The target is L-fucose mutarotase from Alphaproteobacteria: MTRRLVLALDLVSDAALIADYENLHRPGGVWPEVLDHIRASGVVEMQIWRVDDRMVMVAEVTDDYPRPTPAAQDEAVSRWETLMWRFQKALPAAQAGEKWRPMQPIFDLSQHEPLAGGME

The starting binder is a nanobody, numbered sequentially along its chain: QVQLQESGGGLVQTGGSLRLSCKASGRDFDLVSVAWSRQAPGKQREFVASIIWNDGYTYYSGSVKGRFTVSRDNAKETVYLQMNDLKPEDSAVYYCAAIFEDRGGPPGTFEEYWGRGTQVTVSS

Backbone model:
Amino acid sequence: MTRRLVLALDLVSDAALIADYENLHRPGGVWPEVLDHIRASGVVEMQIWRVDDRMVMVAEVTDDYPRPTPAAQDEAVSRWETLMWRFQKALPAAQAGEKWRPMQPIFDLSQHEPLAGGME
Amino acid sequence: QVQLQESGGGLVQTGGSLRLSCKASGRDFDLVSVAWSRQAPGKQREFVASIIWNDGYTYYSGSVKGRFTVSRDNAKETVYLQMNDLKPEDSAVYYCAAIFEDRGGPPGTFEEYWGRGTQVTVSS
């Protein structure tokens, strides 16, 4: 069983840095240890989408997400996050130590099924 | 001329607390992050925690998450590692490293400077 997470983060508004960021995320660009960490934490699917300098991450995670992850991956993740600092820009309301911010769901069509008989 | 000095190590009982300091001197231009690592006898050095200088983003290894807190004090140019609920397996030499961007290199090219370490011993 999985659940969806949706998170937002901005990029520094510089076309060359944005291009570099996307290049780092092409197939073969993300370090294997980082990918292993993502999967080990309980992420089943993940996509990052961009318009201009705004990004949205959509992930499907297991019900027990986040799982404890092997210590061997932690250094690589720390170094990957260090690499990301040049490209990423915190959202205006972000707190210290916050990067990707969870978004609140505000509409889900499947929760508005047609009902026979008007029980709503 | 970046110089790193760890301090605050010592002997502490299981369940106790200790605060390590890492003072970086020289300059803070191009400083990207400060990281704490540790090495116990006969083991490989392992990552503990890090802080990104600009936005305060922190990352912790799974073994210390919830017990350790990394922070900084801009006025003193110092990074701290607050260690709570210490266990014997936390005994190690703790090192700090300062990571700077290499201005002449491609994105993701860094220079690293390491301290000499400070011993933490947690008794049963």

The site centers on a helical stretch of the target from D74 to R86, with H37 and a loop around G97 nearby. The nanobody's CDR2 reaches both helix and loop, CDR1 meets target T82 and W85, and CDR3 pairs acidic side chains with target R79 and R86. Framework residue F47 rests on target D74, E75 and S78. All structures and binding effects here are inferred by computation, not observed. Each step alters the incumbent, the best design so far.

The first step, S50P/F110W, is computed to be unfavorable. In the incumbent, S50 of CDR2 hydrogen-bonds to target S78, and F110 of CDR3 lies against target T82 and L83. The variant cannot be placed reliably, so its contacts are unknown. Proline removes the hydroxyl and tryptophan may crowd the helix, but either could be responsible.

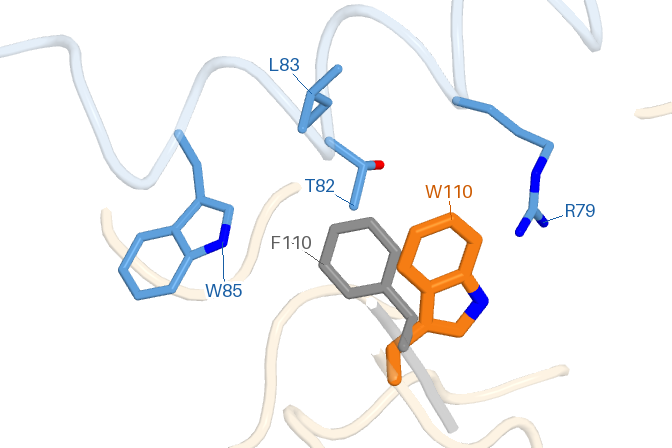
F110W overlaid on the earlier pose near target T82 and L83, with the old side chain gray, the new one orange and target residues blue. Here and below, any dashes link polar atoms that lie close in one sampled model; some don't hold up in repeat predictions, and the text doesn't count them.

I52N/Y57R, both in CDR2, is expected to hurt. Binder I52 touches target T82 and W85, while Y57 lies along target E81, G97 and K99. No trustworthy pose emerges. Plausibly, asparagine is a poorer partner for the tryptophan ring, and arginine brings unwelcome positive charge toward the lysine.

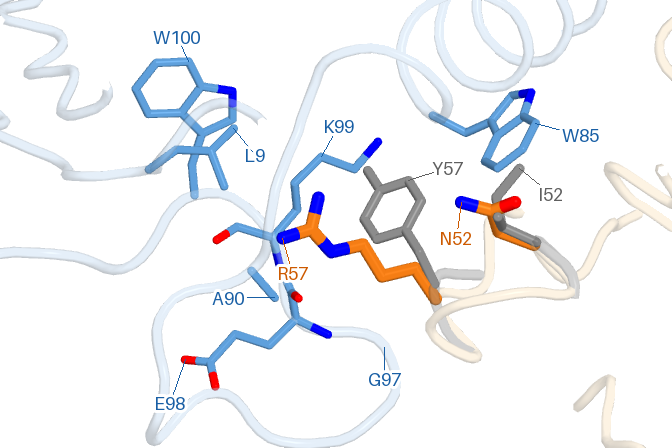
I52N/Y57R overlaid on the earlier pose, with target W85, G97 and K99.

With V32K/E101Q/G108Q, the modelled interface deteriorates. V32 of CDR1 originally contacts target T82 and W85. In CDR3, E101 forms a salt bridge with target R86, and G108 only grazes target L83. The new arrangement is uncertain, though adding a positive charge and removing a negative one near an arginine may be costly.

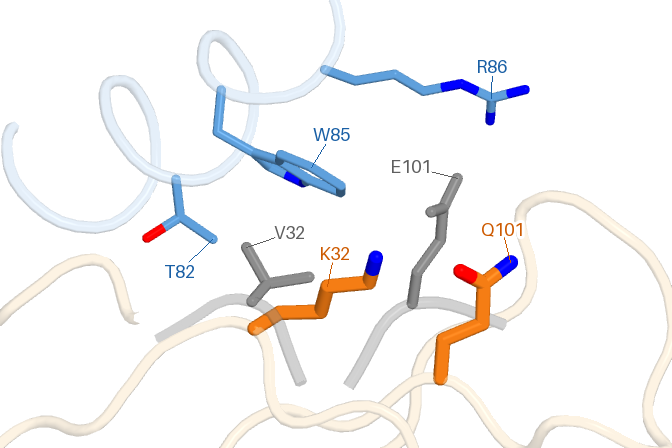
V32K and E101Q overlaid on the earlier pose, with target T82, W85 and R86.

The CDR3 step I99D/G104S/T109S is computed to be favorable and becomes the incumbent. Binder D99 sits against target T82, as the isoleucine did, and positions 104 and 109 make no lasting contact before or after. Elsewhere, binder S33 gains packing against target T82, while framework S61 loses contact with target D74. An acid may suit the neighborhood of target R79, but these contacts do not clearly explain the gain.

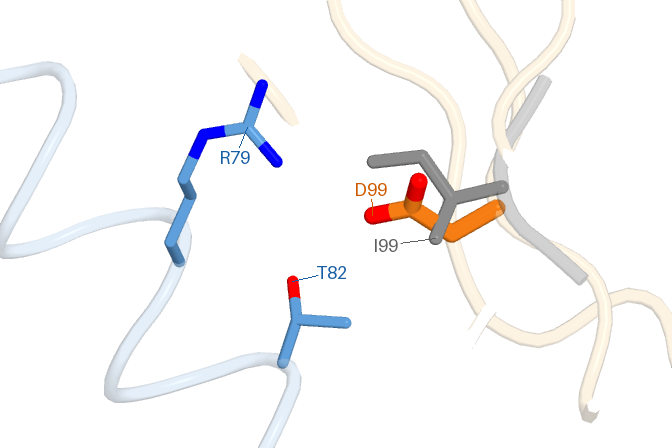
I99D beside target R79 and T82.

With D55I/R103L, the modelled interface improves greatly, and both changes are carried forward. Position 55 in CDR2 keeps its backbone hydrogen bond to target G97, and isoleucine adds packing against target W85 and K99. Position 103 in CDR3 has no stable contact in either form. Covering the tryptophan ring and the lysine's hydrocarbon stem is the likelier source of the gain, though the changes are not tested separately. The gain comes despite binder V32 losing contact with target W85, and S33 largely releasing target T82.

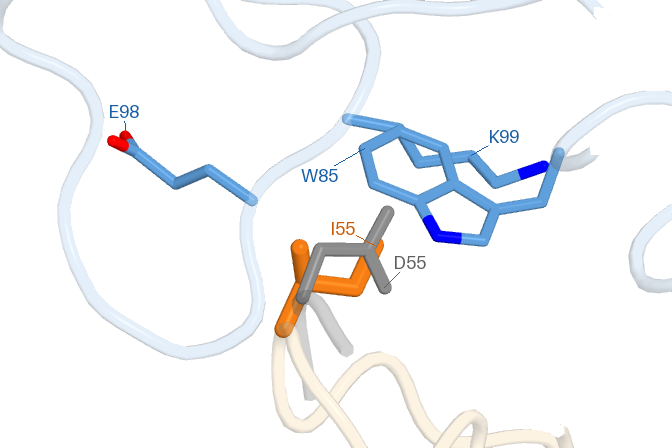
D55I with target W85, E98 and K99.

S33K/F110H/E112L is expected to hurt badly. S33 of CDR1 now only brushes target T82, but in CDR3, F110 covers target T82, L83 and R86, and E112 pairs with target R79. The variant finds no dependable pose. It gives up a salt-bridging acid, makes a packing ring more polar and puts a long cation near a basic patch, any of which could contribute.

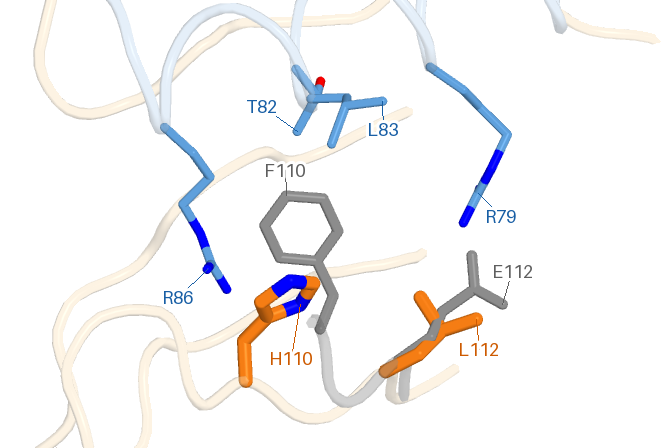
F110H and E112L overlaid on the earlier pose, with target R79, T82, L83 and R86.

Y59L/E112P is computed to be strongly unfavorable. Y59 of CDR2 fits against target H37, D74, V77 and S78 and hydrogen-bonds to that aspartate. Leucine, lacking both ring and hydroxyl, touches target S78 and E81 instead. Proline at binder position 112 loses the salt bridge to target R79. Two polar anchors disappear together, so their shares of the loss are unknown.

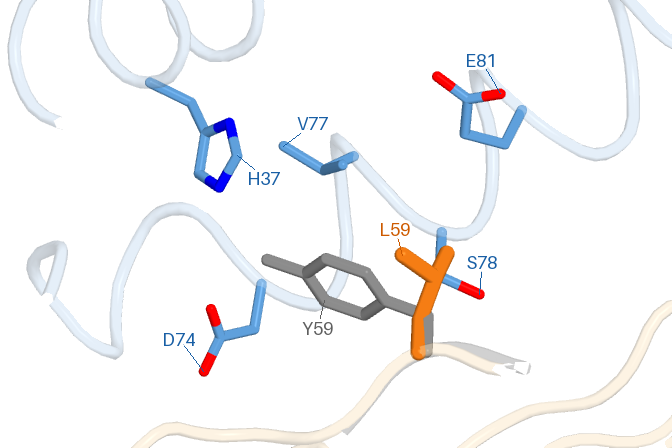
Y59L among target H37, D74, V77, S78 and E81.

The modelled interface deteriorates with N54F/G108D. N54 of CDR2 both touches and hydrogen-bonds to target W85, whereas phenylalanine makes no persistent contact. In CDR3, D108 settles against target L83, and P107 gains a backbone hydrogen bond to target R86. These additions apparently fail to compensate, suggesting that a polar partner serves this side of the tryptophan better than another ring.

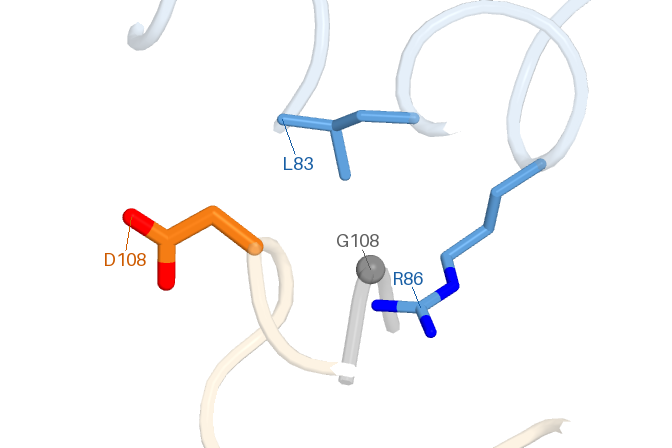
G108D near target L83 and R86, with the old binder overlaid on the new pose.

S33M/I55S/D102N is expected to hurt considerably. Of the three original residues, only I55 has substantial contacts, with target W85, G97 and K99. The variant's placement is unresolved. Serine probably cannot supply the same nonpolar cover, and methionine at binder position 33 may also be too large beside target T82.

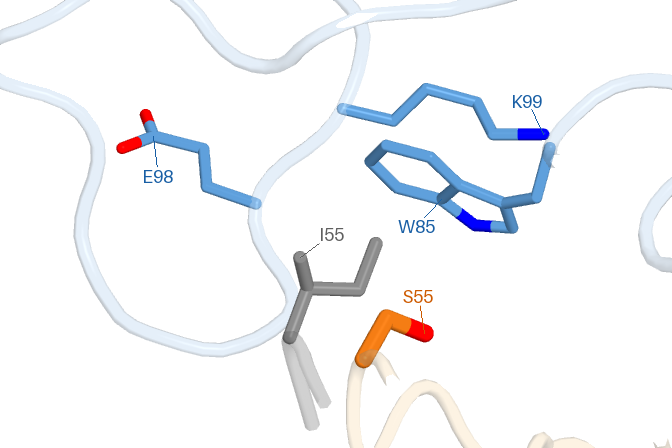
I55S with target W85, E98 and K99.

For G56A/Y57N/E112Y, the computed effect is very unfavorable. Binder G56 hardly meets target G97, but Y57 rests on target E81 and K99, and E112 pairs with target R79. Without a credible pose for the variant, the loss of the ring at 57 and the charge at 112 are only likely explanations.

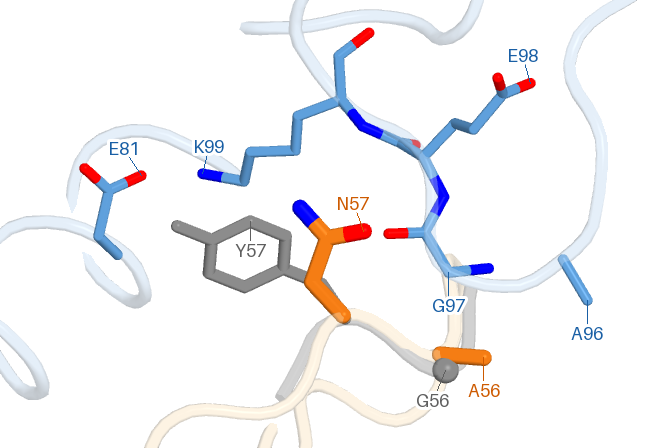
Y57N and G56A overlaid on the earlier pose, with target E81, G97 and K99.

With I55F/Y57S/D102L, the modelled interface deteriorates sharply. Binder F55 keeps the backbone bond to target G97 and the contact with target K99, but trades target W85 for Q88, K89 and A90. S57 merely skims target G97, and position 102 in CDR3 remains unengaged. Binder Y59 also loses its hold on target H37 and D74. A larger hydrophobe can thus find new neighbors in a poorer design, perhaps because it and the smaller residue at 57 shift how CDR2 sits.

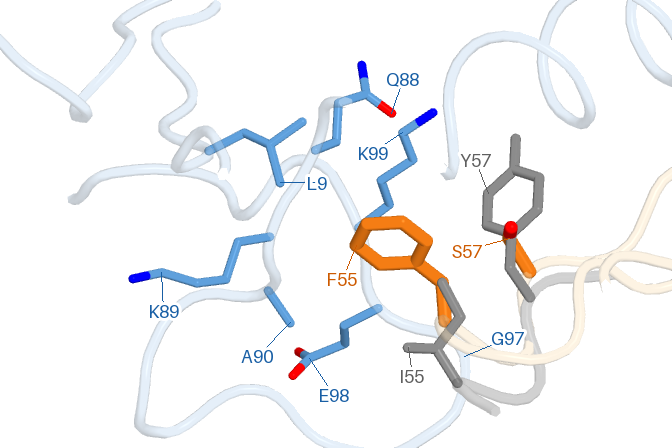
I55F and Y57S with target Q88, K89, A90, G97 and K99.

I52V/Y59H/G108L is computed to be highly unfavorable. In the incumbent, I52 leans on target W85, Y59 bonds to target D74, and G108 lies at the edge of the interface. No reliable complex is predicted. Valine and histidine look conservative, but each is shorter than the residue it replaces and may fall short of its partner. The leucine's added bulk could matter too.

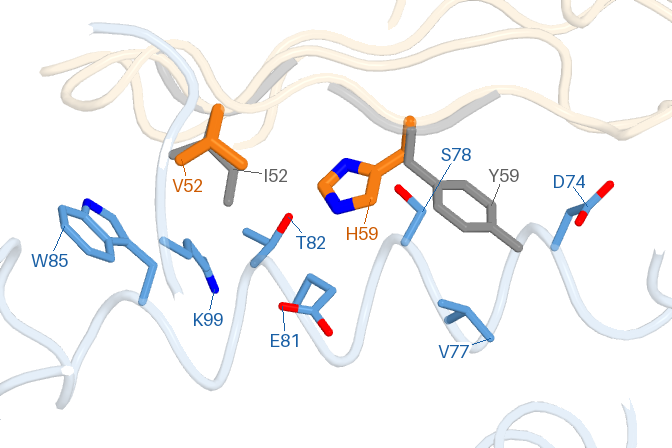
Y59H and I52V overlaid on the earlier pose, with target D74, V77, S78 and W85.

N54E/G56L/F100L is expected to help, and it becomes the incumbent. Binder E54 preserves the hydrogen bond and packing with target W85 that phenylalanine lost. L56 lightly touches target A96 and G97, and position 100 in CDR3 has no consistent contact either way. Elsewhere, binder S33 regains its hydrogen bond and packing with target T82. The benefit may come from a subtle reseating, and no single change can take the credit.

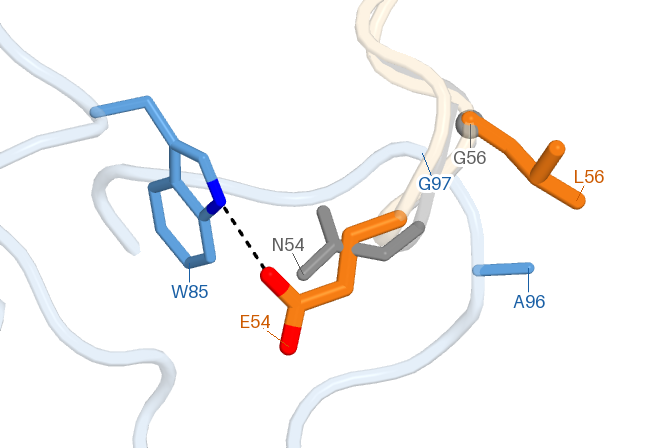
N54E and G56L with target W85, A96 and G97.

I52T/D99V makes the modelled interface deteriorate markedly. Binder T52 contacts target T82 in place of W85. Binder D99, which by now forms a salt bridge with target R79, gives way to a valine with no stable partner. The hydrogen bonds from S33 to target T82 and from E54 to target W85 also vanish. New contacts, including binder Y57 on target W85, seem insufficient to offset these losses.

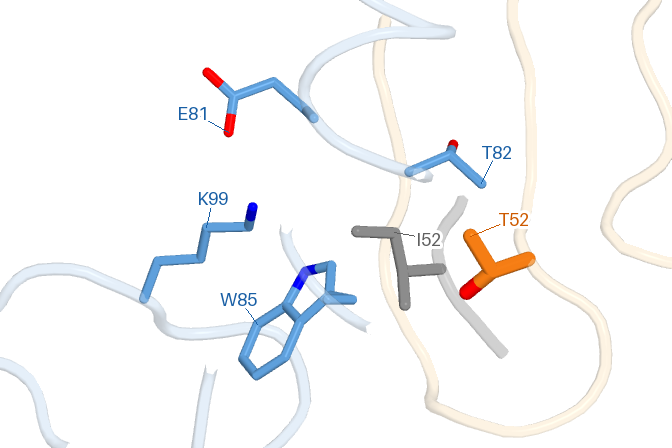
I52T with target E81, T82, W85 and K99.

S33L/D99W/P107W is expected to hurt severely. All three larger residues find something to touch: L33 meets target S78, R79 and T82, W99 meets target E75 and R79, and W107 in CDR3 spreads over target D20, L24, L83, R86 and F87. Yet the serine's hydrogen bond and the aspartate's salt bridge are gone, and binder I52 and E54 no longer pack against target W85. Added bulk appears to be a poor substitute for these specific interactions.

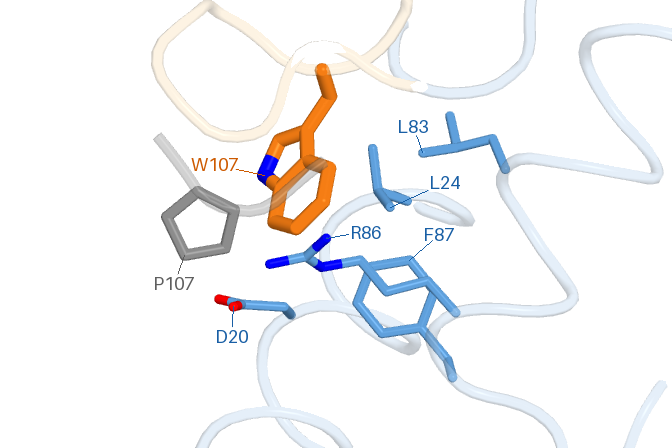
P107W with target D20, L24, L83, R86 and F87, the old binder overlaid on the new pose.

The best design combines N54E/D55I/G56L/I99D/F100L/R103L/G104S/T109S. It is computed to be far more favorable than the start, and its interface is predicted with confidence. Its sequence is: QVQLQESGGGLVQTGGSLRLSCKASGRDFDLVSVAWSRQAPGKQREFVASIIWEILYTYYSGSVKGRFTVSRDNAKETVYLQMNDLKPEDSAVYYCAADLEDLSGPPGSFEEYWGRGTQVTVSS

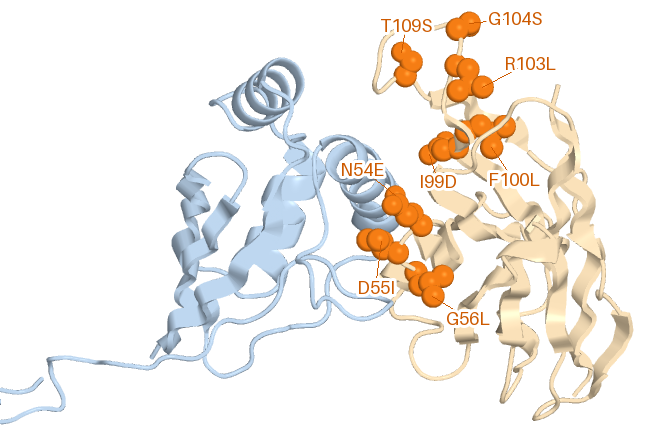
The final complex, with the target pale blue, the binder pale orange and side chains that differ from the start as orange spheres.

The predictions favor a binder whose CDR2 surrounds target W85, with isoleucines at 52 and 55 and a hydrogen-bond acceptor such as glutamate at 54. The backbone at 55 holds target G97. Tyrosine is preferred at 57, against target E81 and K99, and at 59, where it bonds to target D74. Along the helix, the favored pattern is small hydroxyl residues at binder 33 and 50 for target T82 and S78, phenylalanine at 110 over target T82 and L83, and acids at 99 and 112 facing target R79. Framework F47 and R45, the latter paired with target E75, also contribute contacts but are untested.

Because the changes come in groups, these preferences remain inferences. Taken together, the predictions argue against shortening the CDR2 packing residues, removing the acids that face the target's arginines, or trading a hydrogen bond or salt bridge for hydrophobic bulk.